User: How does a nanobody grip a site that combines an exposed strand, a helical patch rich in alanine and scattered charges? The target is a DUF2322 family protein from Acidithiobacillaceae.

Target sequence: MTYQQGTTMSTTTLPNIDHVCKLLLYGGPLAQLQGELVKQPDQEISVAVLYQLALRHGVISPTAAREGLALLAAAGPAGDAGRAILERVLAEGDFLAVRVTR

Starting nanobody: ELQLVESGGGLVQAGGSLTVSCAASGFTVSTNVIGWSRQAPGKERELVAAIYPGGRTYYADTVKGRFTISRDNAKNTLYLQMNSLKPEDTAMYYCAKIEIVGYTVYYYWGQGTQVTVSG

Modelled complex:
């Protein structure tokens, strides 16, 4: 028996990343290069999410990281790289600046 | 007609346990990403746990080790076992089907079940 309740839908559209080769991630007291996220088939969703966070928030703060983790929930293994980065932001409380390479 | 119906919420003392359930229809829980989000008053909705078709799980750091997500495929039902509950776990808990189609993330939400943890 199907119990009918008001089910709602919400969506978020991730940005186009056709122009992105990789994301460079800078953080720490001297804004050092901390890592990179390369656009490849198994990481496209991670790249798109982190790129969106940078566009919306300027930097990936702990607040941005929580938003990104919710977006990555559906990504499965393709979200692993993004999730690891965002979980580190939450654990350390540090901010990441993102530079896009073409 | 996709539907998600949460139940099992209630009042529980800190340190206690509670299981919330989500009856799903219109899709199969075992072949979809499905999870639990929560929202406390004045706060943004937070994903706390999810389970993937292959059985891989995700847990937010704030609940890791205390909460366990599981599913019963025969009943098409999702569960969240919550142990060692804290007052900060107080929230409306929503069952969610989560999917990505292209570059769009779709969330389908139930109406939620309230969990209140008193200290």
């Amino acid at each position: 028996m199907t119990y009918q309740q008001g089910t709602t839908m919400s969506t978020t559209t991730l940005p186009n990343i056709d122009h992105v080769c990789k994301l460079l991630l800078y953080g720490g007291p001297l804004a050092q290069l901390q890592g990179e996220l390369v656009k490849q088939p198994d990481q496209e969703i991670s790249v798109a999410v982190l790129y969106q966070l940078a566009l919306r928030h300027g930097v990936i703060s702990p607040t941005a990281a929580r938003e990104g983790l919710a977006l990555l929930a559906a990504a499965g293994p393709a979200g692993d790289a993004g999730r690891a980065i965002l979980e580190r932001v939450l654990a350390e409380g540090d901010f990441l600046a993102v530079r896009v390479t073409r | 007609e996709l539907q998600l119906v949460e139940s099992g919420g209630g009042l529980v003392q800190a340190g206690g346990s509670l299981t919330v359930s989500c009856a799903a229809s219109g899709f199969t829980v075992s072949t979809n990403v499905i999870g639990w989000s929560r929202q406390a008053p004045g706060k943004e909705r937070e994903l706390v746990a999810a389970i993937y078709p292959g059985g891989r799980t995700y847990y937010a750091d704030t609940v890791k080790g205390r909460f366990t997500i599981s599913r019963d495929n025969a009943k098409n039902t999702l569960y969240l076992q919550m142990n060692s509950l804290k007052p900060e776990d107080t929230a409306m808990y929503y069952c969610a089907k989560i999917e990505i189609v292209g570059y769009t993330v779709y969330y389908y939400w139930g109406q939620g079940t309230q969990v209140t943890v008193s200290g």

Reply: It has to satisfy backbone hydrogen bonds while covering nonpolar surface. All structures and binding changes here are computed, not measured. Numbering is sequential along each chain, not by an antibody scheme. Changed residues are the binder's, and the partners they touch are the target's.

User: In CDR3, Ile98 touches target Ala74, while Tyr103 meets Ile17 and Ala48 and hydrogen-bonds to Glu44 and Leu14's backbone. Sort isoleucine 98 to valine plus tyrosine 103 to aspartate: stronger, weaker or unchanged?

Reply: Weaker, by prediction, so the start remains the running best. The model cannot place this variant reliably. Aspartate may be repelled by target Glu44, but neither change is isolated.

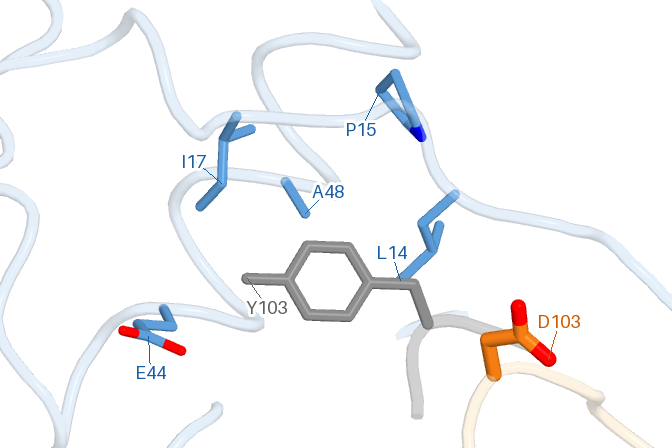
Tyrosine 103 (gray) to aspartate (orange), overlaid on the earlier pose, with target Leu14, Ile17, Glu44 and Ala48 (blue). These views use one predicted model apiece and draw its polar contacts as dashes; the description keeps to bonds found in a majority of the models.

User: CDR3's Ile100 rests against Ile45, Ala74 and Ala75. Does isoleucine 100 to tyrosine reduce affinity?

Reply: Yes, predicted affinity decreases. No dependable pose emerges; perhaps the ring is too bulky for this nonpolar spot.

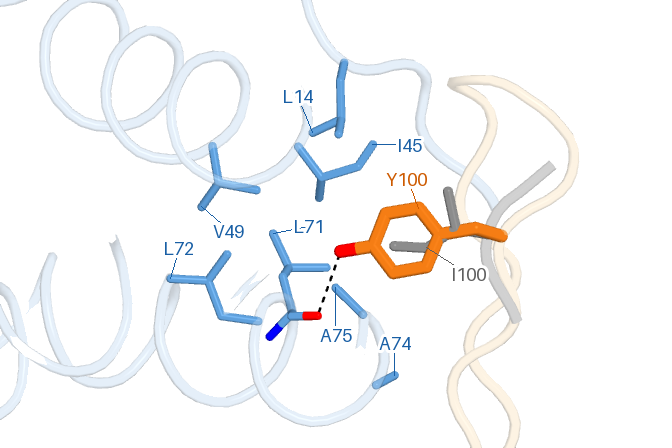
Isoleucine 100 to tyrosine, with target Ile45, Ala74 and Ala75.

User: Ile98 touches Ala74, and CDR3's Tyr108 touches Met9. Is binding better or worse with isoleucine 98 to tyrosine and tyrosine 108 to tryptophan?

Reply: Far better in the model, making this the running best. Tyr98 covers Ala73 and Ala74, and Trp108 spans Thr7 and Met9. Broad rings plausibly suit these shallow surfaces, though either change could dominate.

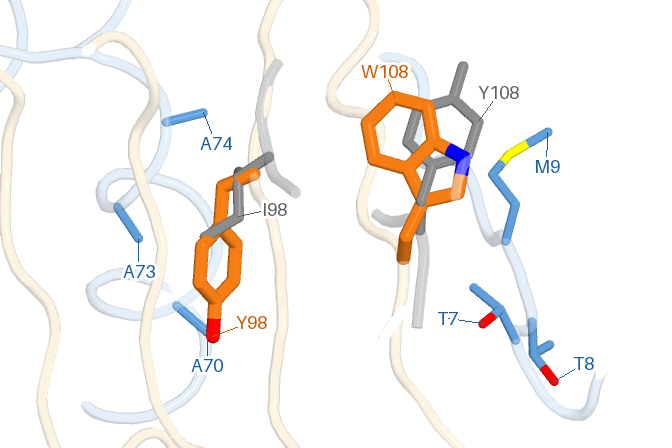
Isoleucine 98 to tyrosine and tyrosine 108 to tryptophan, with target Thr7, Met9, Ala73 and Ala74.

User: CDR2's Arg56 forms a salt bridge with Asp80, near Arg83. Would arginine 56 to leucine, with tyrosine 98 to valine over the alanines, raise or lower binding?

Reply: Lower it, the model suggests. Leu56 finds no steady partner and Val98 only grazes the helix, so lost charge pairing and coverage may both matter.

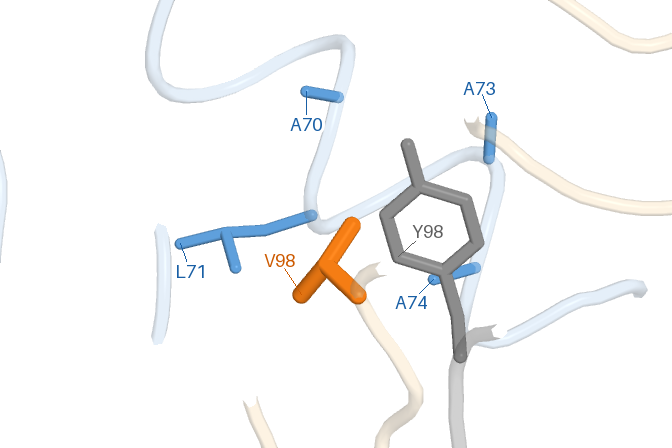
Tyrosine 98 to valine, with target Ala70, Leu71, Ala73 and Ala74.

User: CDR2's Tyr52 touches Gly76 and hydrogen-bonds to Arg83 and Ala73's backbone; Ile100 meets Ile45 and Ala74. Is changing tyrosine 52 and isoleucine 100 to tryptophan likely to strengthen binding?

Reply: No, predicted binding is far weaker. Without a trustworthy pose, crowding by the larger rings is only a guess.

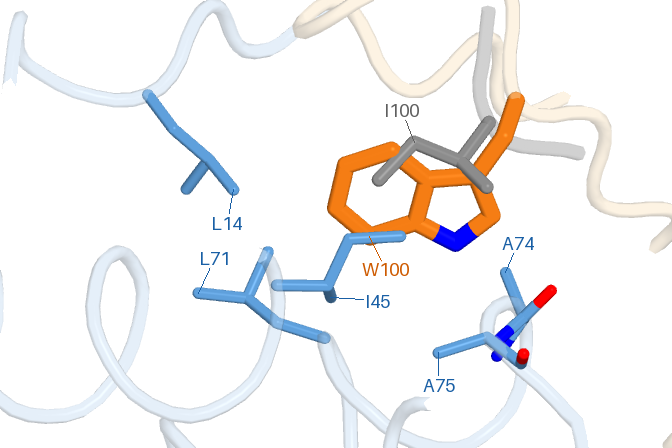
Isoleucine 100 to tryptophan, with target Ile45, Leu71 and Ala74.

User: In CDR3, Glu99 grazes Ala74 and Tyr106 lies against Thr11. Where does glutamate 99 to phenylalanine plus tyrosine 106 to histidine belong: stronger, weaker or unchanged?

Reply: Much weaker, as computed. The binder's placement is uncertain, so contacts cannot explain why.

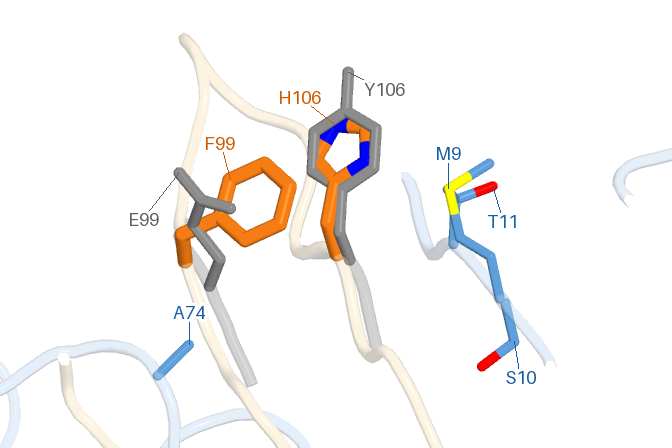
Glutamate 99 to phenylalanine and tyrosine 106 to histidine, with target Met9, Thr11 and Ala74.

User: CDR2's Tyr58 leans on Arg83 and Glu87. Does tyrosine 58 to arginine reduce affinity?

Reply: No, predicted affinity seems steady, and tyrosine stays. Arg58 pairs with Asp80 while binder Arg56 loses that bridge, possibly an even trade. It also sits against the like-charged Arg83.

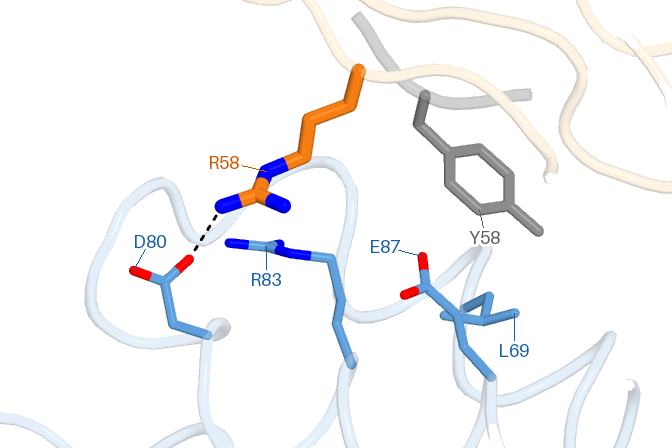
Tyrosine 58 to arginine, with target Asp80, Arg83 and Glu87.

User: CDR3's Thr104 touches Thr11; Val105 pairs with Thr12's backbone and contacts Leu14 and Leu71. Do threonine 104 to histidine and valine 105 to serine leave binding better or worse?

Reply: Far worse, by prediction. His104 hydrogen-bonds to Thr13, while Ser105 keeps the pairing and adds bonds to Thr11 and Leu71's backbone. These may not repay the loss of valine's nonpolar packing.

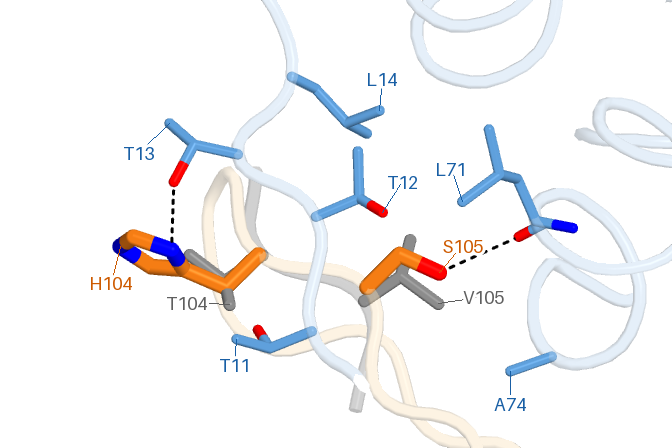
Threonine 104 to histidine and valine 105 to serine, with target Thr11, Thr13, Leu14 and Leu71.

User: CDR1's Val33 skims Ala73 and Ala74, and Tyr52 bonds to Ala73 and Arg83. Is valine 33 to tyrosine with tyrosine 52 to aspartate likely to strengthen binding?

Reply: No, it is expected to weaken it greatly. Tyr33 covers both alanines, but Asp52 hardly reaches Ala73, and binder Tyr98 loses that contact. Removing Tyr52's ring and hydrogen bonds may be the larger cost.

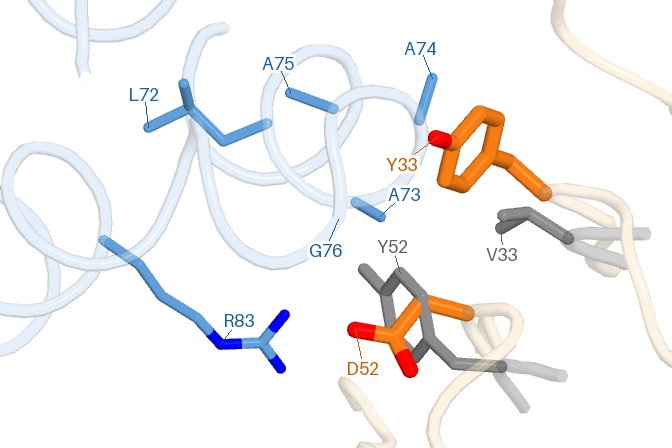
Valine 33 to tyrosine and tyrosine 52 to aspartate, with target Ala73, Ala74, Gly76 and Arg83.

User: CDR3's Tyr107 rests on Ser10 and pairs with its backbone. Would tyrosine 107 to leucine raise or lower binding?

Reply: Raise it, the model suggests, and Leu107 joins the running best. Only the backbone pairing remains, so the contacts leave this gain unexplained.

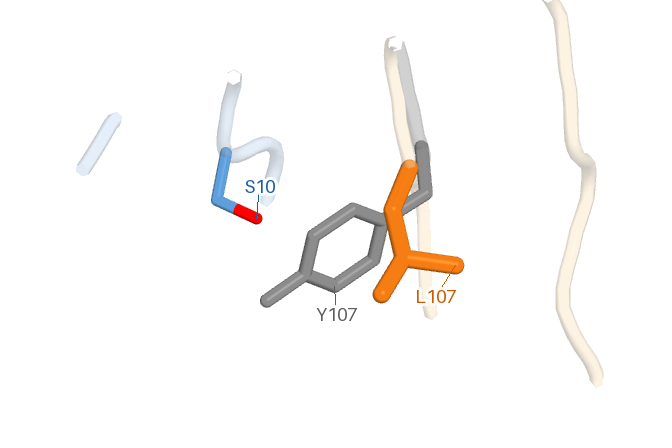
Tyrosine 107 to leucine, with target Ser10.

User: Tyr58 now touches Arg83 and hydrogen-bonds to Glu87; Ile100 meets Ile45 and Ala74. Sort tyrosine 58 to leucine plus isoleucine 100 to leucine: stronger, weaker or unchanged?

Reply: Stronger, by prediction, and both carry forward. Leu58 keeps the Arg83 contact, and Leu100 adds Ala75. Leucine's branching may fit that patch better, though the credit cannot be divided.

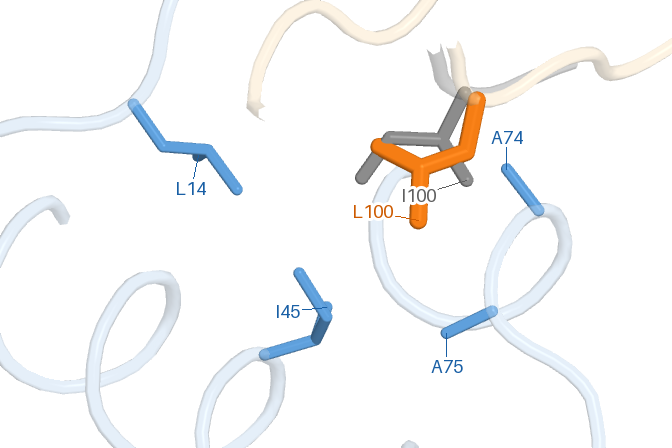
Isoleucine 100 to leucine, with target Ile45, Ala74 and Ala75.

User: Leu58 lies against Arg83. Does leucine 58 to aspartate reduce affinity?

Reply: No, modelled affinity holds about level, and leucine stays. Asp58 forms a salt bridge with Arg83, perhaps offset by repulsion from nearby Asp80.

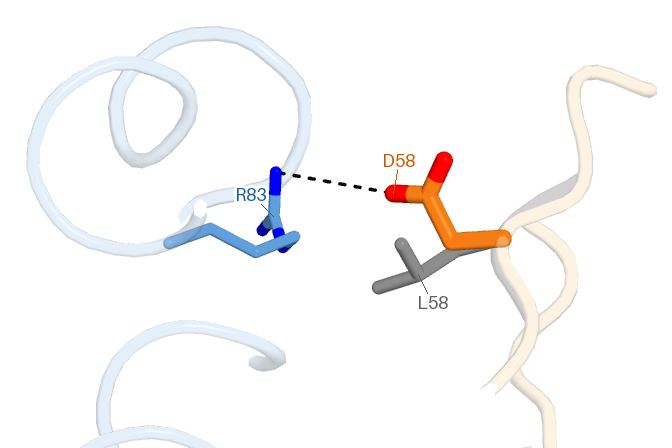
Leucine 58 to aspartate, with target Arg83.

User: Arg56 pairs with Asp80, and Leu58 touches Arg83. Is binding better or worse after changing arginine 56 and leucine 58 to glutamate?

Reply: Far worse in the model. Glu56 has no stable contact, Glu58 merely brushes Leu69 and Leu90, and the binder's framework Glu44 loses Thr63 and Arg66. Two acids near target Asp80 plausibly replace attraction with repulsion.

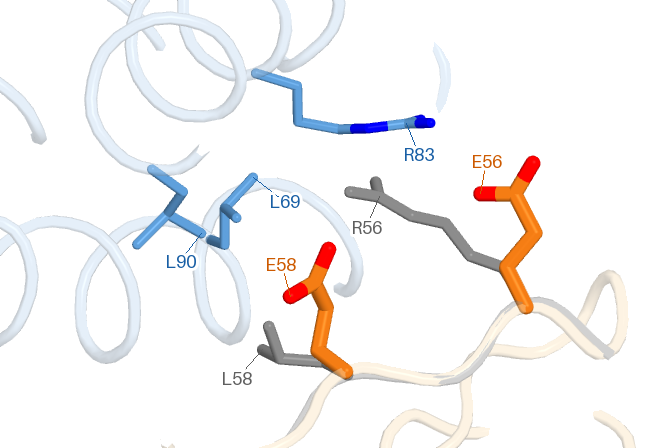
Arginine 56 and leucine 58 to glutamate, the old binder overlaid on the new pose, with target Leu69, Arg83 and Leu90.

User: CDR2's Tyr59 grazes Glu87, and Tyr98 covers Ala73 and Ala74. Is tyrosine 59 to tryptophan with tyrosine 98 to leucine likely to strengthen binding?

Reply: No, predicted binding falls sharply. Trp59 scarcely reaches Arg66, and Leu98 shifts to Ala70 and Leu71. As with Val98, binder Tyr52 bonds to Leu69's backbone, hinting that Tyr98 helps set the binder's position.

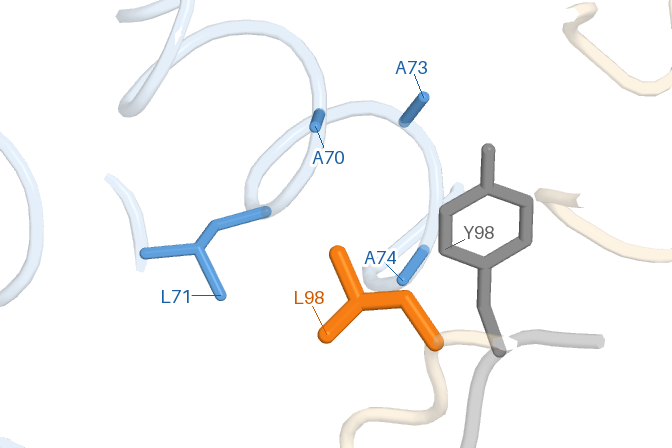
Tyrosine 98 to leucine, with target Ala70, Leu71, Ala73 and Ala74.

User: Tyr103 contacts Leu14, Ile45 and Ala48 and bonds to target Glu44; Leu107 pairs with Ser10. Would tyrosine 103 to leucine plus leucine 107 to serine raise or lower binding?

Reply: Lower it greatly, by prediction. Both keep their backbone pairing, and Ser107 adds a bond to Ser10. Leu103 loses the tyrosine's side-chain contacts, a plausible but unisolated cause.

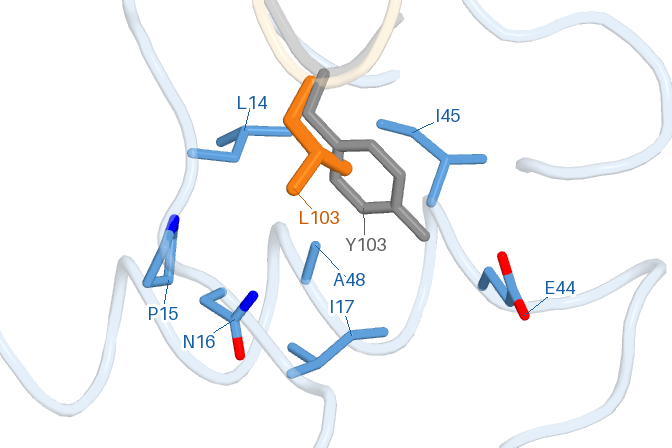
Tyrosine 103 to leucine, with target Leu14, Glu44, Ile45 and Ala48.

User: CDR3's Gly102 just brushes Ile45. Is glycine 102 to lysine stronger, weaker or unchanged?

Reply: Essentially unchanged in predicted binding, so glycine stays. Lysine also only brushes Ile45 and probably faces solvent.

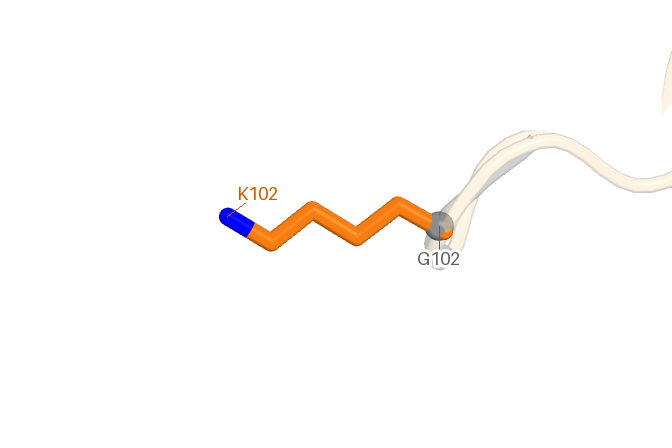
Glycine 102 to lysine, with no target residue close enough to draw.

User: Which design is best overall?

Reply: The one combining Leu58, Tyr98, Leu100, Leu107 and Trp108, predicted to bind far better than the start: ELQLVESGGGLVQAGGSLTVSCAASGFTVSTNVIGWSRQAPGKERELVAAIYPGGRTLYADTVKGRFTISRDNAKNTLYLQMNSLKPEDTAMYYCAKYELVGYTVYLWWGQGTQVTVSG

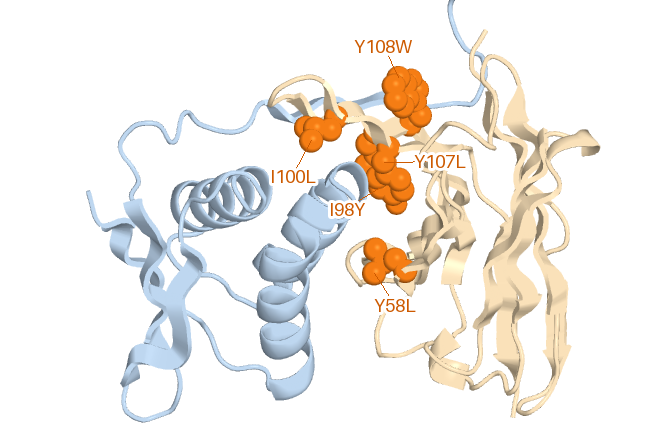
The final complex, target pale blue and binder pale orange, with side chains that differ from the start as orange spheres.

User: What does this target want from a binder?

Reply: The predictions favor an extended strand whose positions 103, 105, 107 and 109 pair with the backbone of target Leu14, Thr12, Ser10 and Thr8. Along it, the preferred design has tyrosine at 103, nonpolar valine at 105, leucine at 107 and tryptophan at 108. Against the helices, the predictions favor tyrosines at 52 and 98, an aliphatic side chain at 100, and an arginine reaching target Asp80. Binder positions 58 and 102 appear more tolerant.

They disfavor aromatic bulk at 100, paired acids at 56 and 58, and trading nonpolar packing for small polar side chains, although much of that evidence comes from changes made in pairs.